Student: The target is the divalent-cation tolerance protein CutA from Caulobacteraceae: MSDVVLLYTTWPDAETAEAFAAEVVADRLAACANVLGAIRSVYRWQGAIERSVETPMLLKTSAAAAEALKARLVERHPYETPCVLALPVDRARSHAGFVDWILDEAVGPGEDAS

The starting design is an 80-residue minibinder: GKEEKLERLLSGFSELEKEKFYTLLRVYKNAYPEFKKEYMEEEGITSEDELDELIWEKFKRQQERKFSEKNIDVLEKFLQ

This is the structural model for those sequences.
């Protein structure tokens, strides 16, 4: 099981994504967030191909914080069924110092390890 | 006025539910001029009533999978 998790998420706009990012970084549920440029989404819905514009965001977190982060996403996200996909991080092929930094910063709610 | 109408439509919403609705409203307001431009330039439509109807239907189709049915319905009533 990967101890670092990358969450791919999509949002209605950058303002909403940035507000959420600030909240979860401040609460130590994520080490950092990358709010990306707007994308065009194409998907099937109720028998038709639909298109929209969304803002993707990457959240870098730890396995320790990931369940709390997911719960916060479900609670706070403006969509009823938001795109929240967890991807494992290949630690062996990642920069060790950056992985360690993520693990140090994303410790989860109520953690008094220090 | 419109502020009073919205207050009635959001009656019983929690603060979190209102926040999600206002996000949807902002998304609509930001999308409106782009859709209007497309319909005027590509379809030649100039009637404001017809534009509003077509824009709403296009916006609703794009957002139905994402935002709750409750918020979509409230926005539709607010725009009427």
């Amino acid at each position: 099981m990967s101890d670092v998790v990358l969450l791919y998420t999509t949002w209605p706009d950058a303002e909403t994504a940035e507000a959420f990012a600030a909240e979860v970084v401040a609460d130590r549920l994520a080490a950092c967030a990358n709010v990306l440029g707007a994308i065009r989404s194409v998907y099937r819905w109720q028998g038709a191909i639909e298109r929209s514009v969304e803002t993707p965001m990457l959240l870098k977190t730890s396995a320790a914080a990931a369940e709390a982060l997911k719960a916060r996403l479900v609670e706070r996200h403006p969509y009823e069924t938001p795109c929240v996909l967890a991807l494992p991080v290949d630690r062996a092929r990642s920069h060790a110092g950056f992985v360690d930094w993520i693990l140090d910063e994303a410790v989860g709610p109520g953690e008094d390890a220090s | 006025g419109k502020e009073e109408k919205l207050e009635r439509l959001l009656s019983g919403f929690s603060e979190l539910e209102k926040e999600k609705f206002y996000t949807l409203l902002r998304v609509y307001k930001n999308a409106y001029p782009e859709f209007k431009k497309e319909y005027m330039e590509e379809e030649g439509i100039t009637s404001e009533d017809e534009l509003d109807e077509l824009i709403w239907e296009k916006f609703k189709r794009q957002q139905e999978r994402k935002f709750s049915e409750k918020n979509i319905d409230v926005l539709e009533k607010f725009l009427q």

Where do they meet?

Tutor: Binder helix 2 faces target P12 to T16 and E75 to P78. Helix 3 and the following loop reach the target's strand residues Y43, W45 and R51 to E54, plus loop residues Y79 and E80. All structures and binding effects here are computed, not measured. Each round edits the incumbent, the best design so far.

Student: Round 1 edits K to V at position 20, R to I at position 65 and F to I at position 67. What do the originals touch?

Tutor: Binder K20 hydrogen-bonds to the backbone of target E75 and H77, R65 lies against Y43 and W45, and F67 against P12, P78 and Y79. The variant is predicted to bind far more weakly, with no reliable placement. Shorter side chains may not reach those partners.

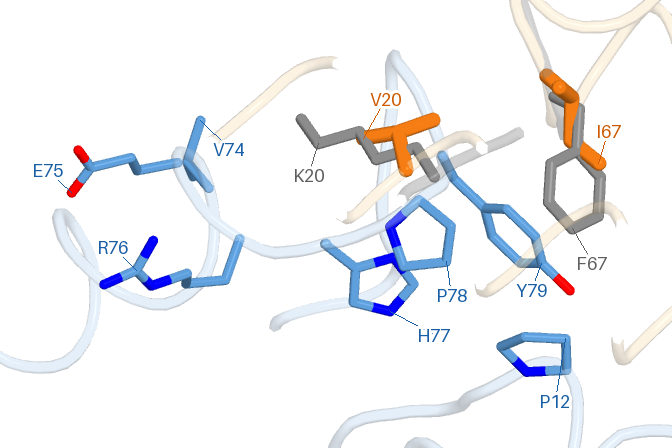
K to V at position 20 and F to I at position 67 near target P12 and V74 to Y79, with old side chains gray, new ones orange and target residues blue. The close-ups each come from a single predicted structure, whose polar contacts are dashed; some don't hold up in repeat predictions, and the text doesn't count them.

Student: Round 2 tries K to Y at position 20, T to K at position 23, R to H at position 61 and K to W at position 66.

Tutor: Like K20, binder T23 touches target P78, while R61 grazes Y43 and E50. K66 meets Y43 and Y79, hydrogen-bonds to S52 and salt-bridges E54. The predicted effect is strongly negative. Without a trustworthy pose, the cause stays open.

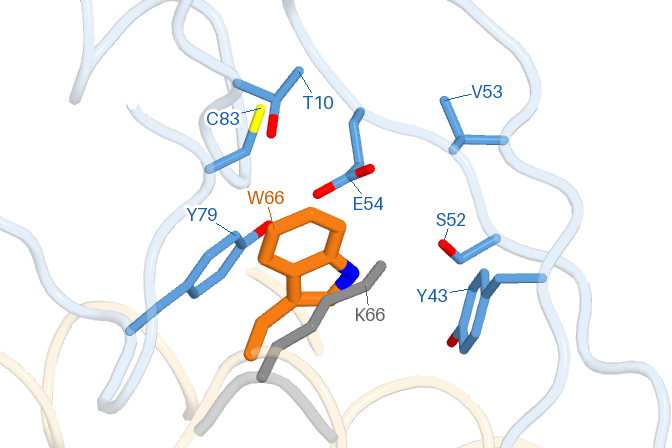
K to W at position 66, overlaid on the earlier pose near target Y43, E54 and Y79.

Student: What about R to M at position 26, V to A at position 27 and K to R at position 66?

Tutor: Binder R26 salt-bridges target D13 and E15, V27 touches P12, and K66 pairs with E54. The modelled interaction gets much weaker, and the placement uncertain. Losing a positive charge beside that acidic patch may contribute.

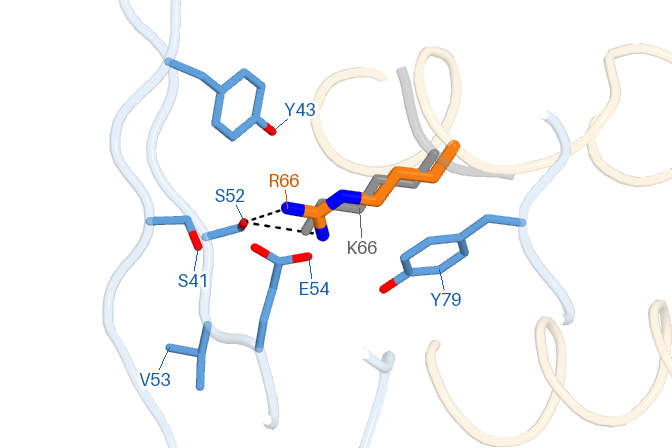
K to R at position 66 near target Y43, S52, E54 and Y79.

Student: Round 4 combines L to F at position 16, K to R at position 20, K to D at position 66 and S to Y at position 68.

Tutor: Alongside the anchored lysines, binder L16 brushes target E75 and R76, and S68 brushes E80. Predicted binding is far weaker, with no dependable pose. Aspartate could repel target E54, though nothing isolates that.

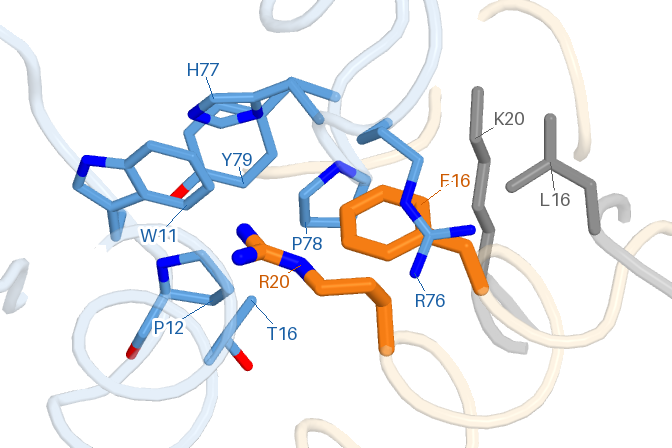
K to R at position 20 and L to F at position 16, overlaid on the earlier pose near target R76 to Y79.

Student: And K to W at position 66 with F to I at position 67?

Tutor: Both binder originals rest against target Y79. The predicted effect is heavily negative, and no convincing arrangement emerges. Tryptophan may be too bulky, or isoleucine a poor substitute for a ring.

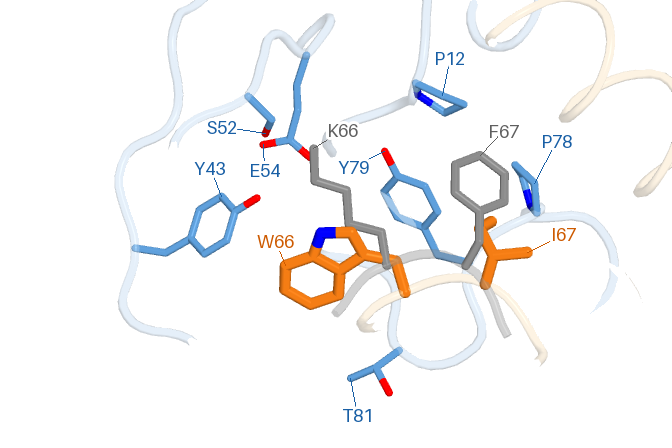
K to W at position 66 and F to I at position 67 near target P12, Y43 and Y79.

Student: Round 6 has K to T at position 20 and E to M at position 64.

Tutor: Binder K20 bonds to the target backbone, while E64 only skims W45 and Q46. The modelled interaction gets far weaker, without a credible pose. Since E64 touches so little, losing lysine is the likelier cause.

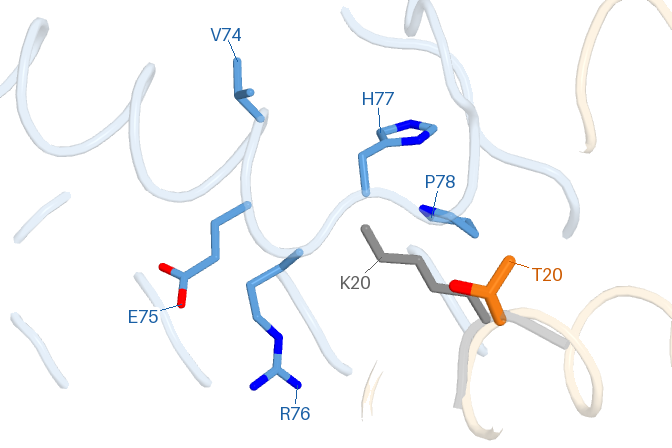
K to T at position 20 near target V74 to P78.

Student: How about L to Y at position 16, K to M at position 20, R to V at position 61 and E to W at position 69?

Tutor: Apart from K20, these binder residues hardly reach the target; E69 just grazes its E80. This variant is predicted to bind much more weakly and cannot be placed reliably. Methionine has roughly lysine's length but lacks its hydrogen-bonding amine, which may matter.

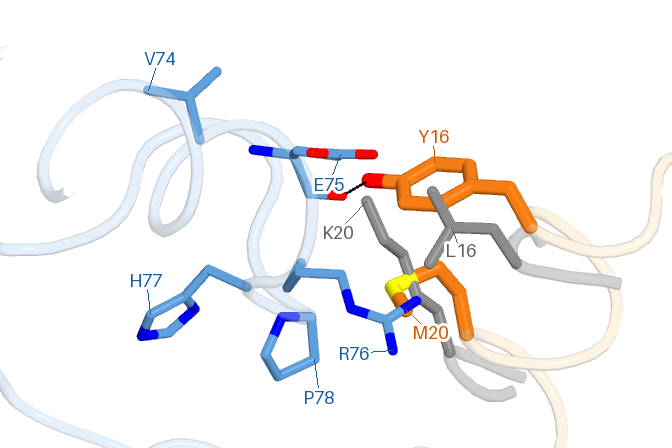
K to M at position 20 and L to Y at position 16 near target E75 to P78.

Student: Round 8 pairs L to W at position 16 with E to L at position 64.

Tutor: The originals lie lightly against target E75 and R76, and W45 and Q46, respectively. The predicted effect is negative. Binder W16 packs against E75 and R76 and hydrogen-bonds to E75, but binder Q62 loses its hold on target Y43 and S52. Perhaps the binder shifts.

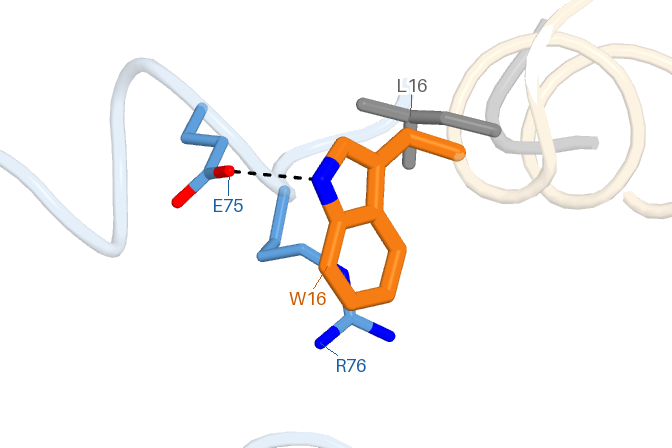
L to W at position 16 beside target E75 and R76.

Student: Round 9 brings T to V at position 23, K to Y at position 66 and S to H at position 68.

Tutor: Binder T23 touches target P78, K66 bridges to E54, and S68 skims E80. The variant is predicted to bind more tightly and becomes the incumbent. V23 adds target P12, and H68 packs against E80. Y66 gives up the salt bridge but keeps the packing and hydrogen bonds. Better nonpolar fit may explain it, though the edits share the credit.

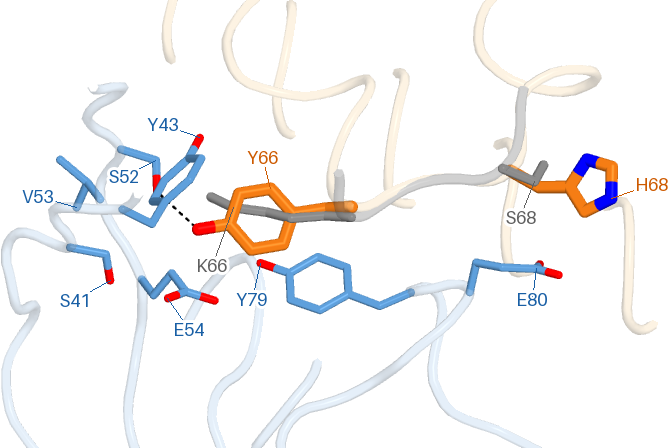
K to Y at position 66 and S to H at position 68 near target Y43, E54, Y79 and E80.

Student: What of L to N at position 16 and E to K at position 64?

Tutor: Binder L16 now leans on target R76, while E64 remains peripheral. The modelled interaction gets stronger, so both edits carry forward. N16 hydrogen-bonds to R76 and the E75 backbone, whereas K64 only brushes W45. A small amide plausibly suits this polar helix end.

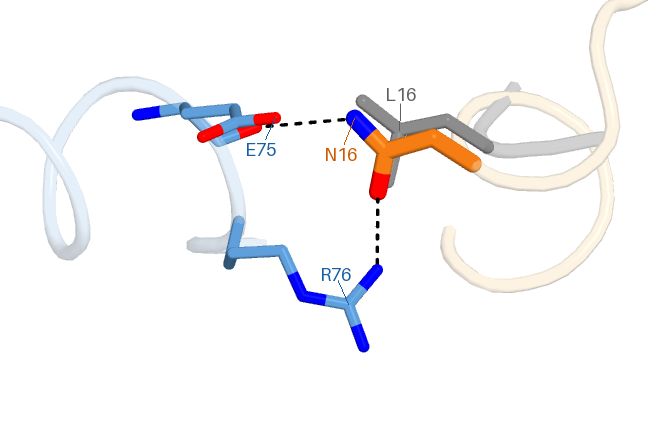
L to N at position 16 beside target E75 and R76.

Student: Round 11 makes N to Q at position 16, E to Q at position 19, R to W at position 65 and F to H at position 67.

Tutor: Binder N16 and E19 both engage target R76, R65 covers Y43 and W45, and F67 spans P12, P78 and Y79. The predicted effect is sharply negative. W65 keeps its partners, but neither glutamine holds R76, and H67 retains only Y79. Either loss could be responsible.

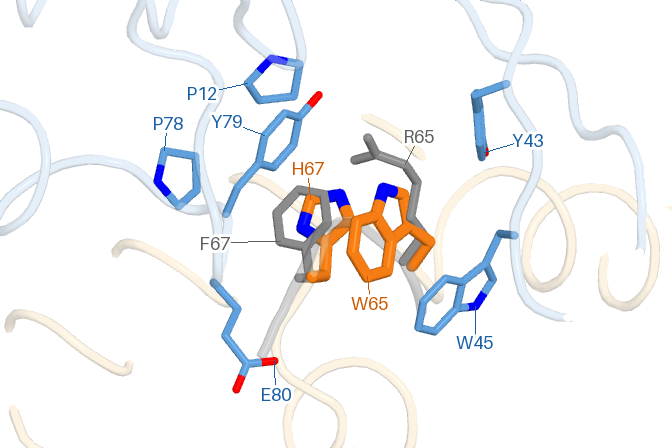
F to H at position 67 and R to W at position 65 near target Y43, W45 and Y79.

Student: And Y to R at position 66 with F to V at position 67?

Tutor: These binder rings together cover target Y43, Y79 and both prolines, P12 and P78. Predicted binding becomes much weaker. R66 restores the E54 salt bridge but leaves Y43, and V67 misses the prolines. Charge pairing apparently cannot replace that packing.

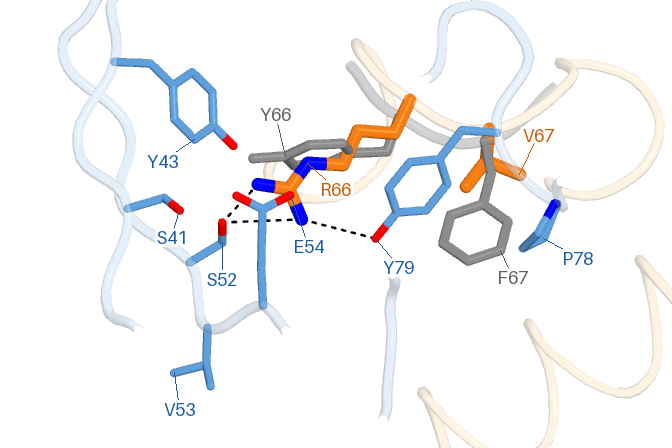
Y to R at position 66 and F to V at position 67 near target Y43, E54, P78 and Y79.

Student: Round 13 tests V to W at position 23 and H to I at position 68.

Tutor: Binder V23 nestles among target P12, T16 and P78, and H68 meets E80. The modelled interaction gets far weaker, leaving the pose in doubt. Tryptophan probably overfills valine's space.

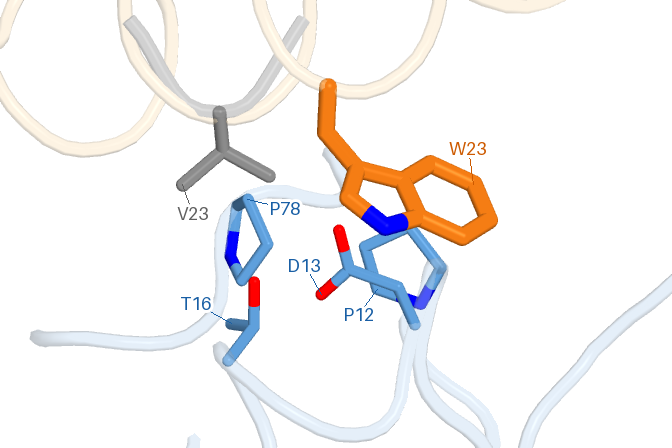
V to W at position 23, overlaid on the earlier pose near target P12, T16 and P78.

Student: What about N to R at position 30, M to I at position 40, F to A at position 59 and N to H at position 71?

Tutor: None of the originals touches the target consistently. The predicted effect is positive, and this becomes the incumbent. Among the new residues, only R30 makes lasting contact, salt-bridging target D13. Binder R61 also gains hydrogen bonds to target Q46 and the W45 backbone, so indirect effects may contribute.

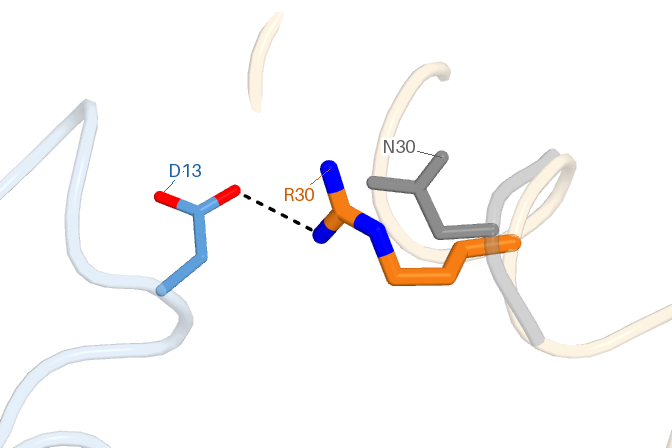
N to R at position 30 beside target D13.

Student: Round 15 takes V to T at position 27, Q to K at position 62, Y to H at position 66 and H to S at position 68.

Tutor: Binder V27 grazes target P12 and D13, Q62 bonds to the R51 backbone, Y66 reaches Y43, S52, E54 and Y79, and H68 meets E80. The variant is predicted to bind more weakly. K62 adds a salt bridge to E50, but H66 packs only against Y79 and S68 scarcely reaches E80. Lost packing seems to outweigh the gain.

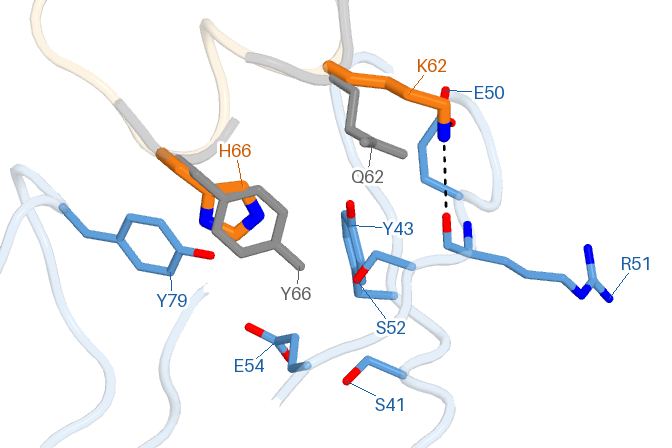
Y to H at position 66 and Q to K at position 62 near target Y43, E50 and Y79.

Student: And Y to R at position 22 with I to V at position 55?

Tutor: Neither original has a lasting target contact. The predicted effect is about neutral, and the incumbent stays. The replacements make no lasting contact either, which likely explains it.

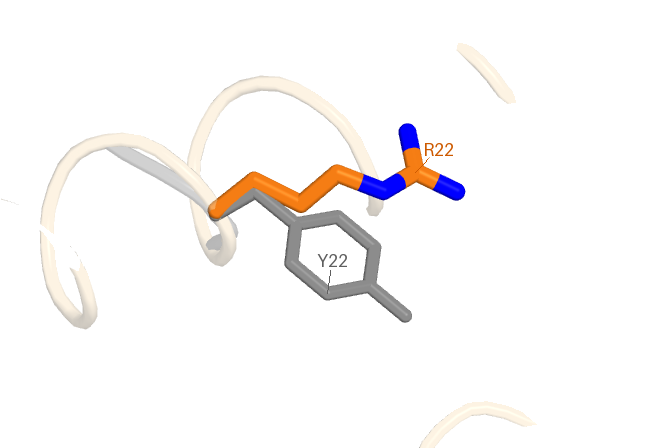
Y to R at position 22, with no target residue close enough to draw.

Student: Which design comes out best?

Tutor: The one carrying the edits of rounds 9, 10 and 14, with a confidently modelled interface and far tighter predicted binding than the start: GKEEKLERLLSGFSENEKEKFYVLLRVYKRAYPEFKKEYIEEEGITSEDELDELIWEKAKRQQKRYFHEKHIDVLEKFLQ

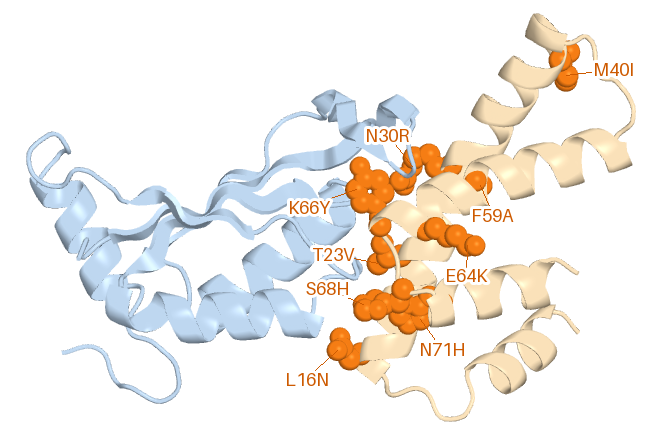
The final complex, with the target pale blue, the binder pale orange and side chains differing from the start as orange spheres.

Student: What does this target want from a binder?

Tutor: The predictions favor a packed center: compact V23 and aromatic F67 on target P12 and P78, Y66 against Y43 and Y79, R65 across Y43 and W45, and H68 by E80. Around it, they favor matched polar partners: binder N16, E19 and K20 at target E75 and R76, R26 and R30 at acidic D13 and E15, and R61 and Q62 along W45 to R51. They disfavor replacing binder K20 or F67, large side chains at position 23, and trading the Y66 ring for a salt bridge. Since edits always come in groups, each preference remains an inference.